The binder covers a patch on the ferredoxin subunit of a non-heme iron oxygenase from Erythrobacteraceae: strands presenting a tryptophan, an isoleucine and several glutamates, plus a histidine-bearing loop and the C-terminal tail. It is a nanobody, and it reaches the strands mainly through CDR3, the loop through CDR2 and framework, and the tail through framework alone. All structures here are models, and the effects on binding are computed estimates that have not been tested experimentally.

Target sequence: MVSNLVELGEASQIPKGEMKAFSIDGLGEIAVYHVDDEWFATDDVCSHAIASLTEGWLEGFTVICPAHSGEFDIRSGKALCFPATEPINTYQVWVEGGKLLVNTTPNKNDDTHASSPQCQ

Starting nanobody: QVQLQESGGGLVQAGGSLRLSCAVSGSTSGIALTGWYRQAPGKQREFVASITSGGSTDYRDSVKGRFTISRDNAKNTVYLQMNSLKPEDTAVYYCNALQRLYPGTKLYKRYWGQGTQVTVSS

Predicted structure:
């Protein structure tokens, strides 16, 4: 994998159960999530409306967009609930020496999915 | 625990109106969002309308201008006024709430009511 690694700063800026958006030159806005001692990253702009996902709500691994309550799985980027129908990108993110690092090359999706999104 | 009880569903002619009620009880501190979803036979459950603890409202595009969500804090009740009903509005309507799981975090727990049937005949 050809990678473009970006340091986002101290991991402590995102306590467990929080999420935060980062503006990354050449890429745009990425949301980073700290859930269950794990780290996830997705596009921050909701695919069904212009809104920031980190301004919404997080239920387990589901982020709920503040615009029309579109829902996405932060692990896969899959749209889970109308009005969300288009997936969002995910990115590798991890902590090294207390710093957050992100690979700005999007993860490949498994797209056998047209499995319908289902609201929880 | 939060408990949600819907009422007000029924059979109505196209062009008619109904008002759904969602009584909210139990440990209600920290509820940030209350709203309505609906599910028609053979379809996925879909967002209809929501209201935040601060009073901001949001609507599915297809119901905007026809449906109004509101809250009566004295009764701990959220309402969905549904006007100009169409056959495609036929569904089971579910009340939904998001309650903050921990202070100072973005983590929430979701609660659902039992649902109330709305049937719009042509």
């Amino acid at each position: 994998m050809v990678s473009n690694l970006v340091e986002l700063g101290e991991a402590s800026q995102i306590p467990k159960g929080e999420m935060k958006a980062f503006s990354i030159d050449g890429l745009g806005e990425i949301a980073v999530y700290h859930v269950d001692d794990e780290w996830f990253a997705t596009d921050d702009v909701c695919s069904h409306a212009i809104a920031s996902l980190t301004e919404g709500w997080l239920e387990g691994f589901t982020v709920i967009c503040p615009a029309h309550s579109g829902e996405f799985d932060i692990r896969s980027g899959k749209a889970l609930c109308f009005p969300a129908t288009e997936p969002i990108n995910t990115y590798q993110v991890w902590v090294e020496g207390g710093k957050l690092l992100v690979n700005t090359t999007p993860n490949k999706n498994d797209d056998t999915h047209a499995s319908s999104p289902q609201c929880q | 625990q939060v408990q949600l009880q819907e009422s007000g569903g029924g059979l109505v002619q196209a062009g008619g109106s109904l008002r759904l009620s969602c009584a909210v009880s139990g440990s209600t501190s920290g509820i940030a969002l209350t709203g309505w979803y609906r599910q028609a036979p053979g379809k996925q459950r879909e967002f209809v309308a929501s209201i935040t603890s601060g009073g901001s409202t949001d609507y599915r595009d297809s119901v905007k201008g026809r449906f109004t969500i509101s809250r009566d804090n004295a009764k701990n009740t959220v309402y969905l006024q549904m006007n100009s009903l169409k056959p495609e509005d036929t569904a089971v309507y579910y009340c939904n709430a998001l309650q903050r799981l921990y202070p100072g975090t973005k983590l929430y727990k979701r609660y659902w009511g039992q649902g109330t049937q709305v049937t719009v005949s042509s």

Numbering runs sequentially along each chain and does not follow an antibody scheme. Every substitution is in the nanobody, and each mutant is built on and compared with the best design so far.

## Mutant 1

Changing Thr105 to Ser in CDR3 makes computed binding go down. Threonine rests against target Gly17, while the serine version has no reliable modeled placement. The missing methyl group may matter for packing or for the shape of the loop.

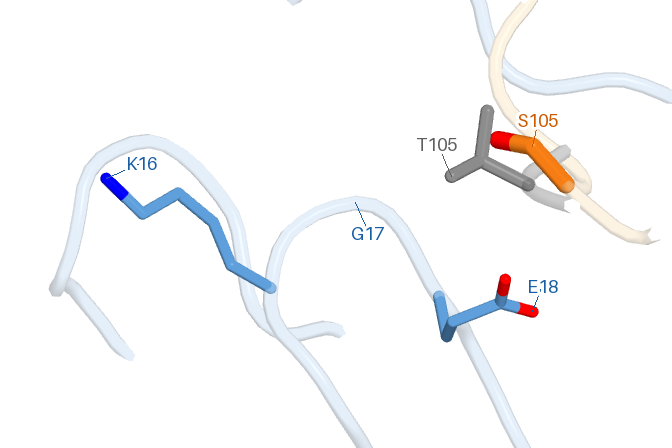
Thr105 to Ser near target Lys16, Gly17 and Glu18, with the old side chain gray, the new one orange and target residues blue. The close-ups each come from a single predicted structure, whose polar contacts are dashed; only those that persist from model to model count as bonds in the text.

## Mutant 2

Tyr59 to Trp in CDR2, together with Lys106 to Gln in CDR3, ranks lower. The Tyr59 backbone hydrogen-bonds to target His68, and Lys106 lies against target Met19 while pairing with the backbones of Gly17 and Leu58. The mutant's position is uncertain, and neither substitution can be blamed individually.

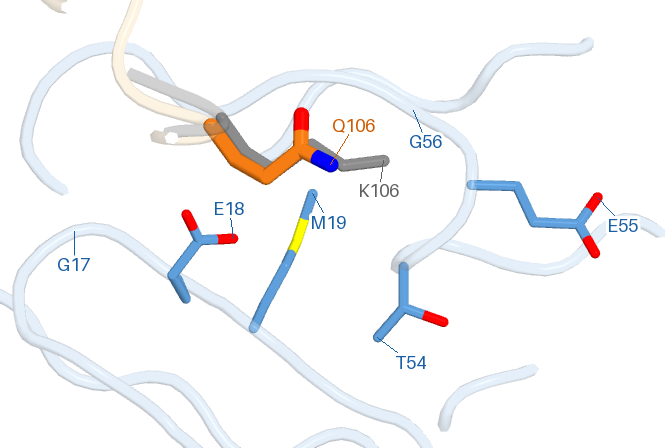
Lys106 to Gln beside target Gly17, Glu18, Met19 and Thr54.

## Mutant 3

With Gly104 to Arg, predicted affinity falls. This CDR3 glycine only grazes target Glu18, so there is little direct contact to lose. The new complex is too uncertain to interpret, though the loop may need glycine's backbone freedom.

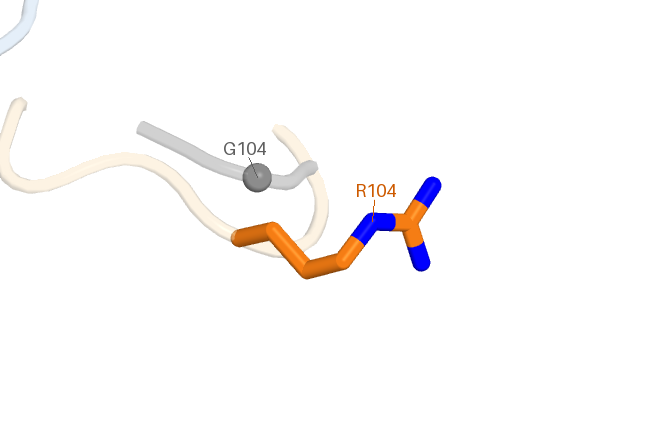
Gly104 to Arg, with no target residue near enough to draw.

## Mutant 4

Lys106 to Leu is predicted to bind worse. Leucine could in principle keep lysine's backbone hydrogen bonds and its contact with target Met19, but no dependable binding mode emerges. Simply making this position hydrophobic appears insufficient.

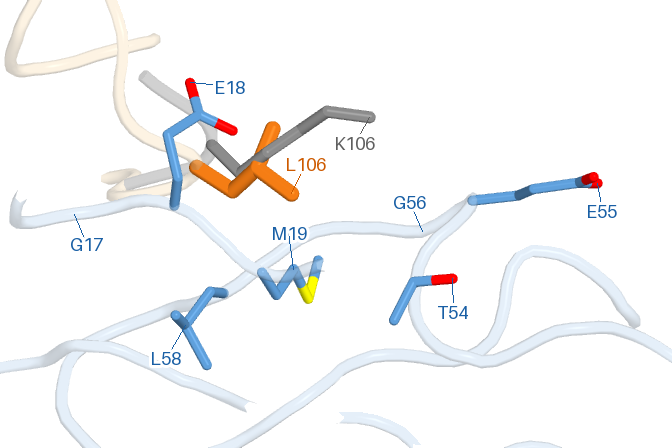
Lys106 to Leu, overlaid on the earlier pose, near target Gly17, Met19 and Leu58.

## Mutant 5

With Tyr108 to Val in CDR3, computed binding goes up. Valine keeps tyrosine's packing against target Trp57 and its backbone pairing with Leu58, and adds contact with Glu59. A compact, beta-branched residue favors an extended backbone, which probably suits pairing along this strand.

Nearby, binder Thr105 loses its packing against target Gly17, and binder Lys106 its hydrogen bond to that residue. Val108 is carried forward.

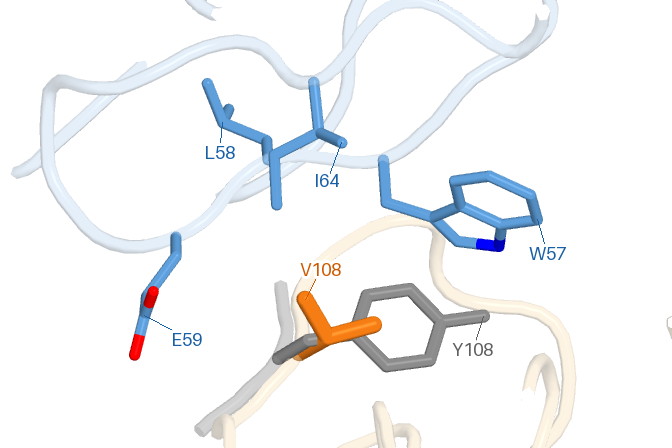
Tyr108 to Val among target Trp57, Leu58, Glu59 and Ile64.

## Mutant 6

Val108 to Arg is predicted to be severely damaging. Valine sits against target Trp57 and Glu59, whereas the arginine mutant cannot be placed with confidence. Although the glutamate offers an opposite charge, a long, flexible side chain seems a poor replacement for compact packing.

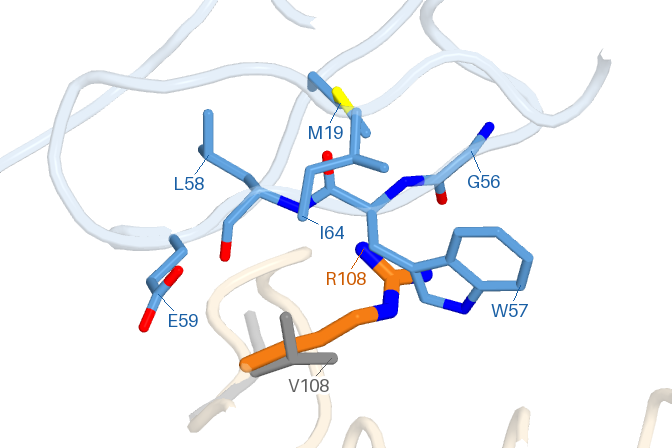
Val108 to Arg, overlaid on the earlier pose, near target Trp57, Glu59 and Ile64.

## Mutant 7

Combining Lys106 to Val with Leu107 to Ser makes predicted affinity rise. Val106 gives up the hydrogen bond that lysine now makes to the target's Thr54 backbone, keeps the Met19 contact and Leu58 pairing, and adds packing against Glu18. Ser107 trades leucine's contacts with target Gly17 and Leu58 for a hydrogen bond to the Gly17 backbone.

A strand-favoring residue followed by a small polar one plausibly suits this exposed backbone, but their contributions cannot be separated. Both join the best design so far.

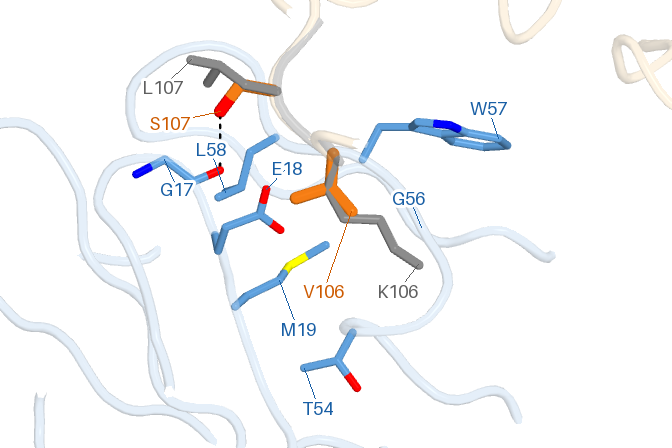
Lys106 to Val and Leu107 to Ser against target Gly17, Glu18, Met19 and Leu58.

## Mutant 8

Asp58 to Glu in CDR2 ranks lower. Aspartate nestles against target His68 and hydrogen-bonds to its backbone, while glutamate only brushes Pro66, Ala67 and His68. The charge is unchanged, so the extra methylene probably spoils the geometry.

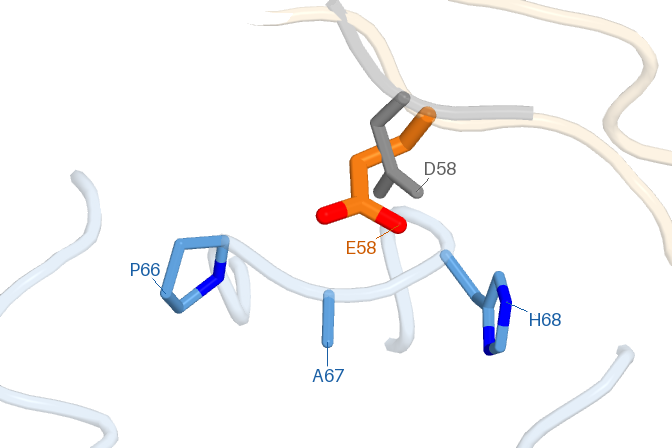
Asp58 to Glu beside target Pro66, Ala67 and His68.

## Mutant 9

Changing Ser107 to Pro sends computed binding sharply down. The hydrogen bond to target Gly17 gives way to simple packing, and a new contact between binder Val106 and target Trp57 does not compensate. Proline cannot donate a hydrogen bond, and its ring may also strain this stretch of CDR3.

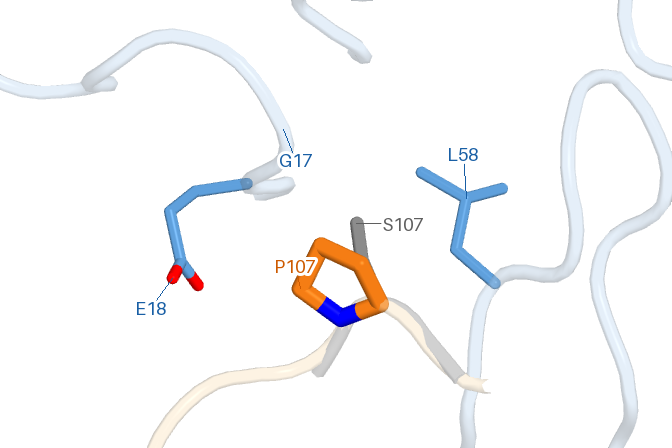
Ser107 to Pro near target Gly17, Glu18 and Leu58.

## Mutant 10

Ser29 to Phe in CDR1 is predicted to be advantageous. Neither residue touches the target consistently, so the contacts do not explain the gain. An indirect effect on loop shape is possible, and Phe29 is kept.

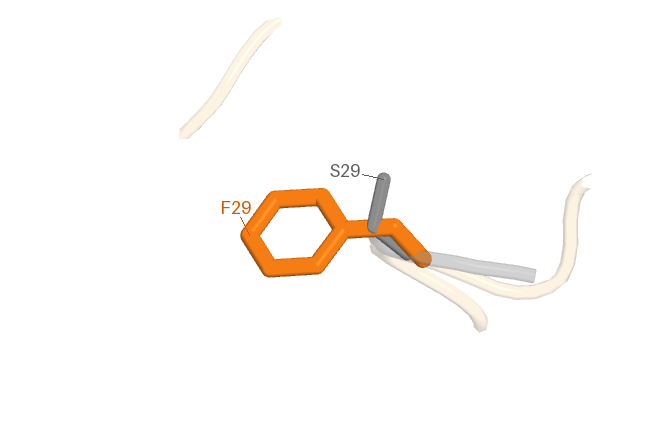
Ser29 to Phe, with no target residue close enough to show.

## Mutant 11

Predicted affinity falls steeply with Ser107 to Gly. Glycine loses the hydrogen bond to target Gly17 and makes only glancing contact there and at Leu58. Binder Thr105, which by now hydrogen-bonds to target Glu18, is reduced to packing against it. Serine may therefore both anchor the loop and steady its neighbors.

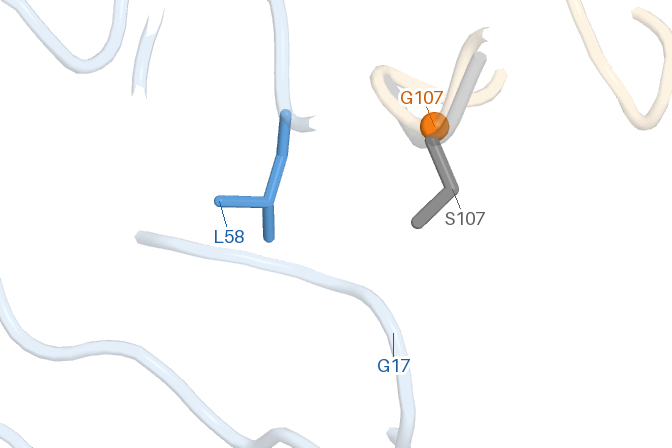
Ser107 to Gly beside target Gly17 and Leu58.

## Mutant 12

Leu98 to Thr plus Arg110 to Asn, both in CDR3, ranks far lower. Leu98 contacts target Trp57 and Ile64, while Arg110 forms salt bridges with target Glu59 and Glu71 and a backbone hydrogen bond to Glu59. No trustworthy complex emerges for the mutant. Loss of hydrophobic bulk, positive charge or both could be responsible.

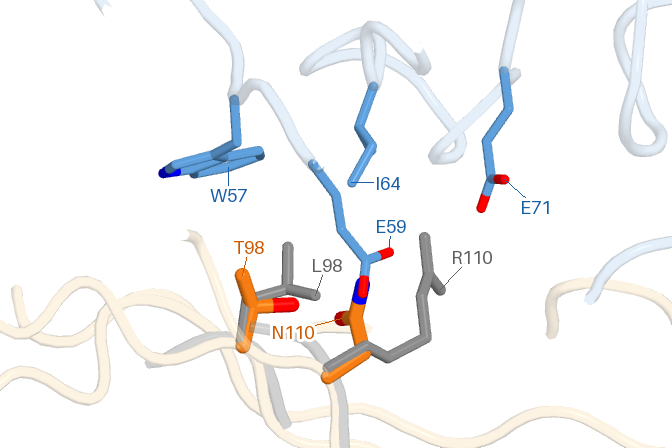
Leu98 to Thr and Arg110 to Asn, overlaid on the earlier pose, with target Trp57, Glu59, Ile64 and Glu71.

## Mutant 13

Asp58 to Asn is predicted to bind worse. In the best design so far, aspartate hydrogen-bonds to both the backbone and side chain of target His68. Asparagine bonds to the target's Pro66 backbone instead. Taken with the glutamate result, this suggests that the histidine prefers a carboxylate at aspartate's particular reach.

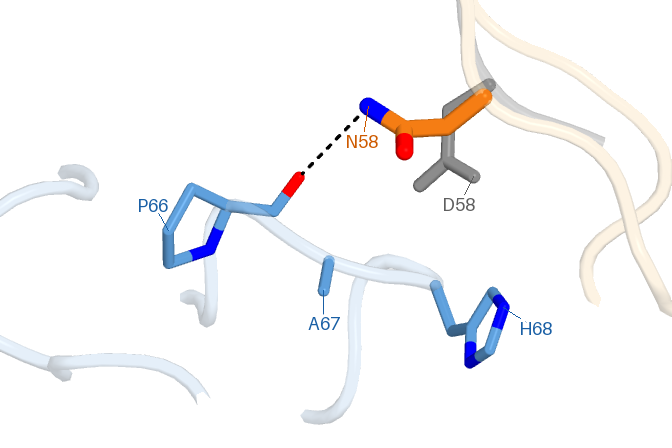
Asp58 to Asn next to target Pro66, Ala67 and His68.

## Mutant 14

When Arg100 to Ile accompanies Arg110 to Asn, computed binding goes down a long way. Arg100 hardly meets target Trp57, whereas Arg110 bridges target Glu59 and Glu71, and the mutant has no reliable placement. Two large drops now share Asn110, which points toward the salt bridges, although that substitution is never tested alone.

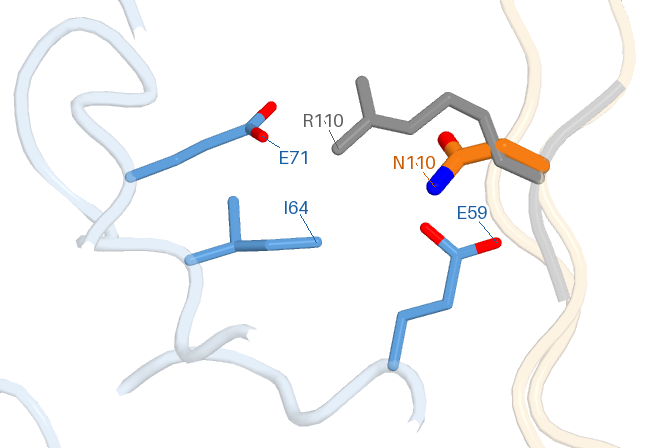
Arg110 to Asn, overlaid on the earlier pose, near target Glu59, Ile64 and Glu71.

## Mutant 15

Ser107 to Leu with Val108 to Tyr, restoring two starting residues, is predicted to be strongly damaging. The pair removes the serine that bonds to target Gly17 and the valine that fits against target Trp57 and Glu59. The resulting arrangement is uncertain, but the outcome is consistent with a preference for compact side chains here.

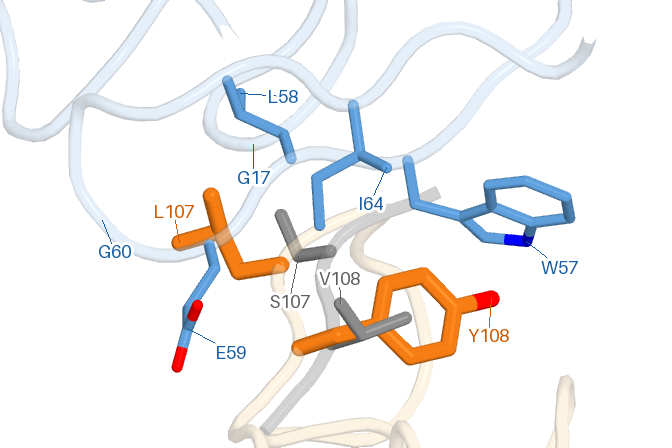
Ser107 to Leu and Val108 to Tyr near target Gly17, Trp57, Leu58 and Glu59.

## Mutant 16

Leu33 to Phe in CDR1 ranks lower. Both side chains lie against target Trp57, and the mutant even gains contacts: binder Tyr37 hydrogen-bonds to target Ser69, and binder Thr52 reaches Trp57. These changes do not account for the decline, a reminder that extra contacts need not mean a better fit.

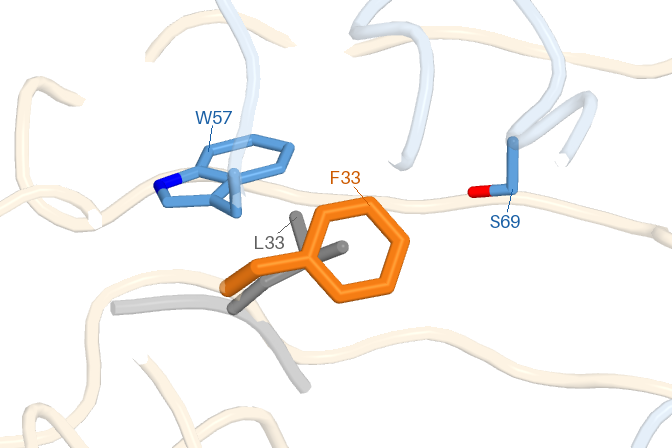
Leu33 to Phe with target Trp57 and Ser69.

## Mutant 17

For Gly104 to Leu together with Val106 to Phe, predicted affinity falls. Leu104 loses glycine's faint contact with target Glu18. Phe106 keeps the interactions with target Met19 and Leu58, but replaces packing against Glu18 with a backbone hydrogen bond. Either reduced loop freedom or added bulk could be the cause.

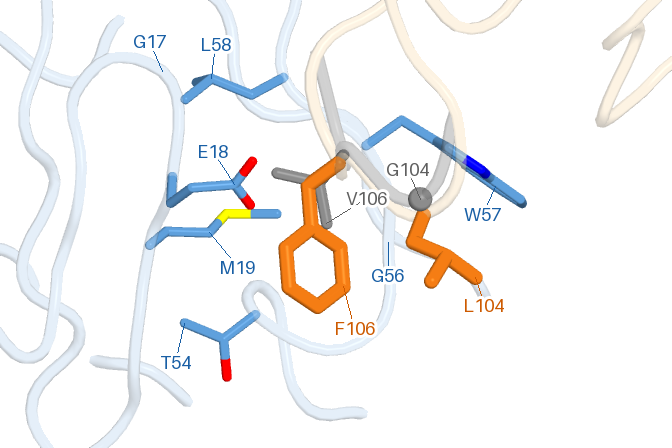
Gly104 to Leu and Val106 to Phe near target Glu18, Met19 and Leu58.

## Mutant 18

Thr105 to Pro with Ser107 to Asp is predicted to bind much worse. The substitutions remove the hydroxyl-bearing residues that hydrogen-bond to target Glu18 and Gly17, and the mutant cannot be positioned reliably. Proline's rigidity or a new negative charge near Glu18 might also contribute.

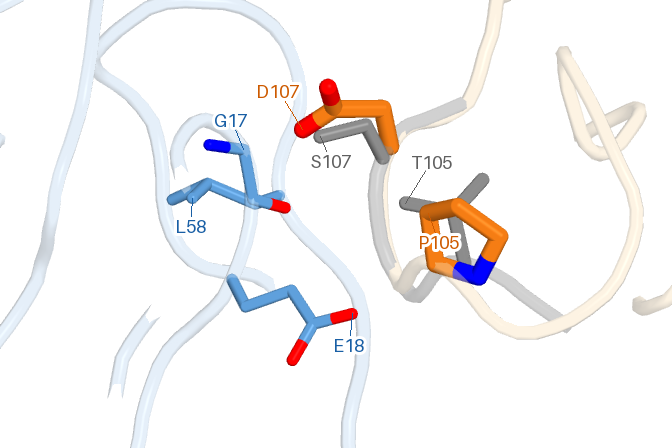
Thr105 to Pro and Ser107 to Asp beside target Gly17, Glu18 and Leu58.

## The resulting design and the target's preferences

The best design overall is mutant 10, which carries Ser29 to Phe, Lys106 to Val, Leu107 to Ser and Tyr108 to Val. It ranks far higher than the starting nanobody, and its interface is predicted with moderate confidence.

Final nanobody: QVQLQESGGGLVQAGGSLRLSCAVSGSTFGIALTGWYRQAPGKQREFVASITSGGSTDYRDSVKGRFTISRDNAKNTVYLQMNSLKPEDTAVYYCNALQRLYPGTVSVKRYWGQGTQVTVSS

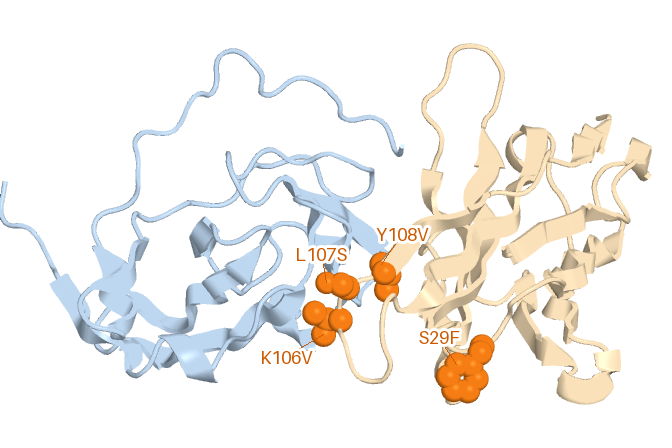
The whole final complex, with the target pale blue, the binder pale orange and side chains that differ from the start as orange spheres.

The predictions favor a CDR3 that pairs with the backbone of target Leu58 using compact side chains. Binder Val106 and Val108 supply that pairing and the packing around it, while Thr105 and Ser107 offer small polar groups to target Glu18 and Gly17. Glycine is preferred at binder position 104, and phenylalanine at 29 helps for reasons the contacts leave open.

Around this strand, the favored design meets target Trp57 with the aliphatic side chains of Ala32, Leu33, Leu98 and Val108, and balances target Glu59 and Glu71 with the positive charge of Arg110. Target His68 is held by the short carboxylate of binder Asp58, supported by Phe47 and the Tyr59 backbone. Framework residues Gln44, Arg45 and Trp112 touch the target's tail, but their importance is untested.

The models argue against long or bulky residues at binder position 108, proline or glycine at 107, phenylalanine at 33, and lengthening or neutralizing Asp58. Leu98 and Arg110 also look worth preserving, though that evidence comes only from double mutants.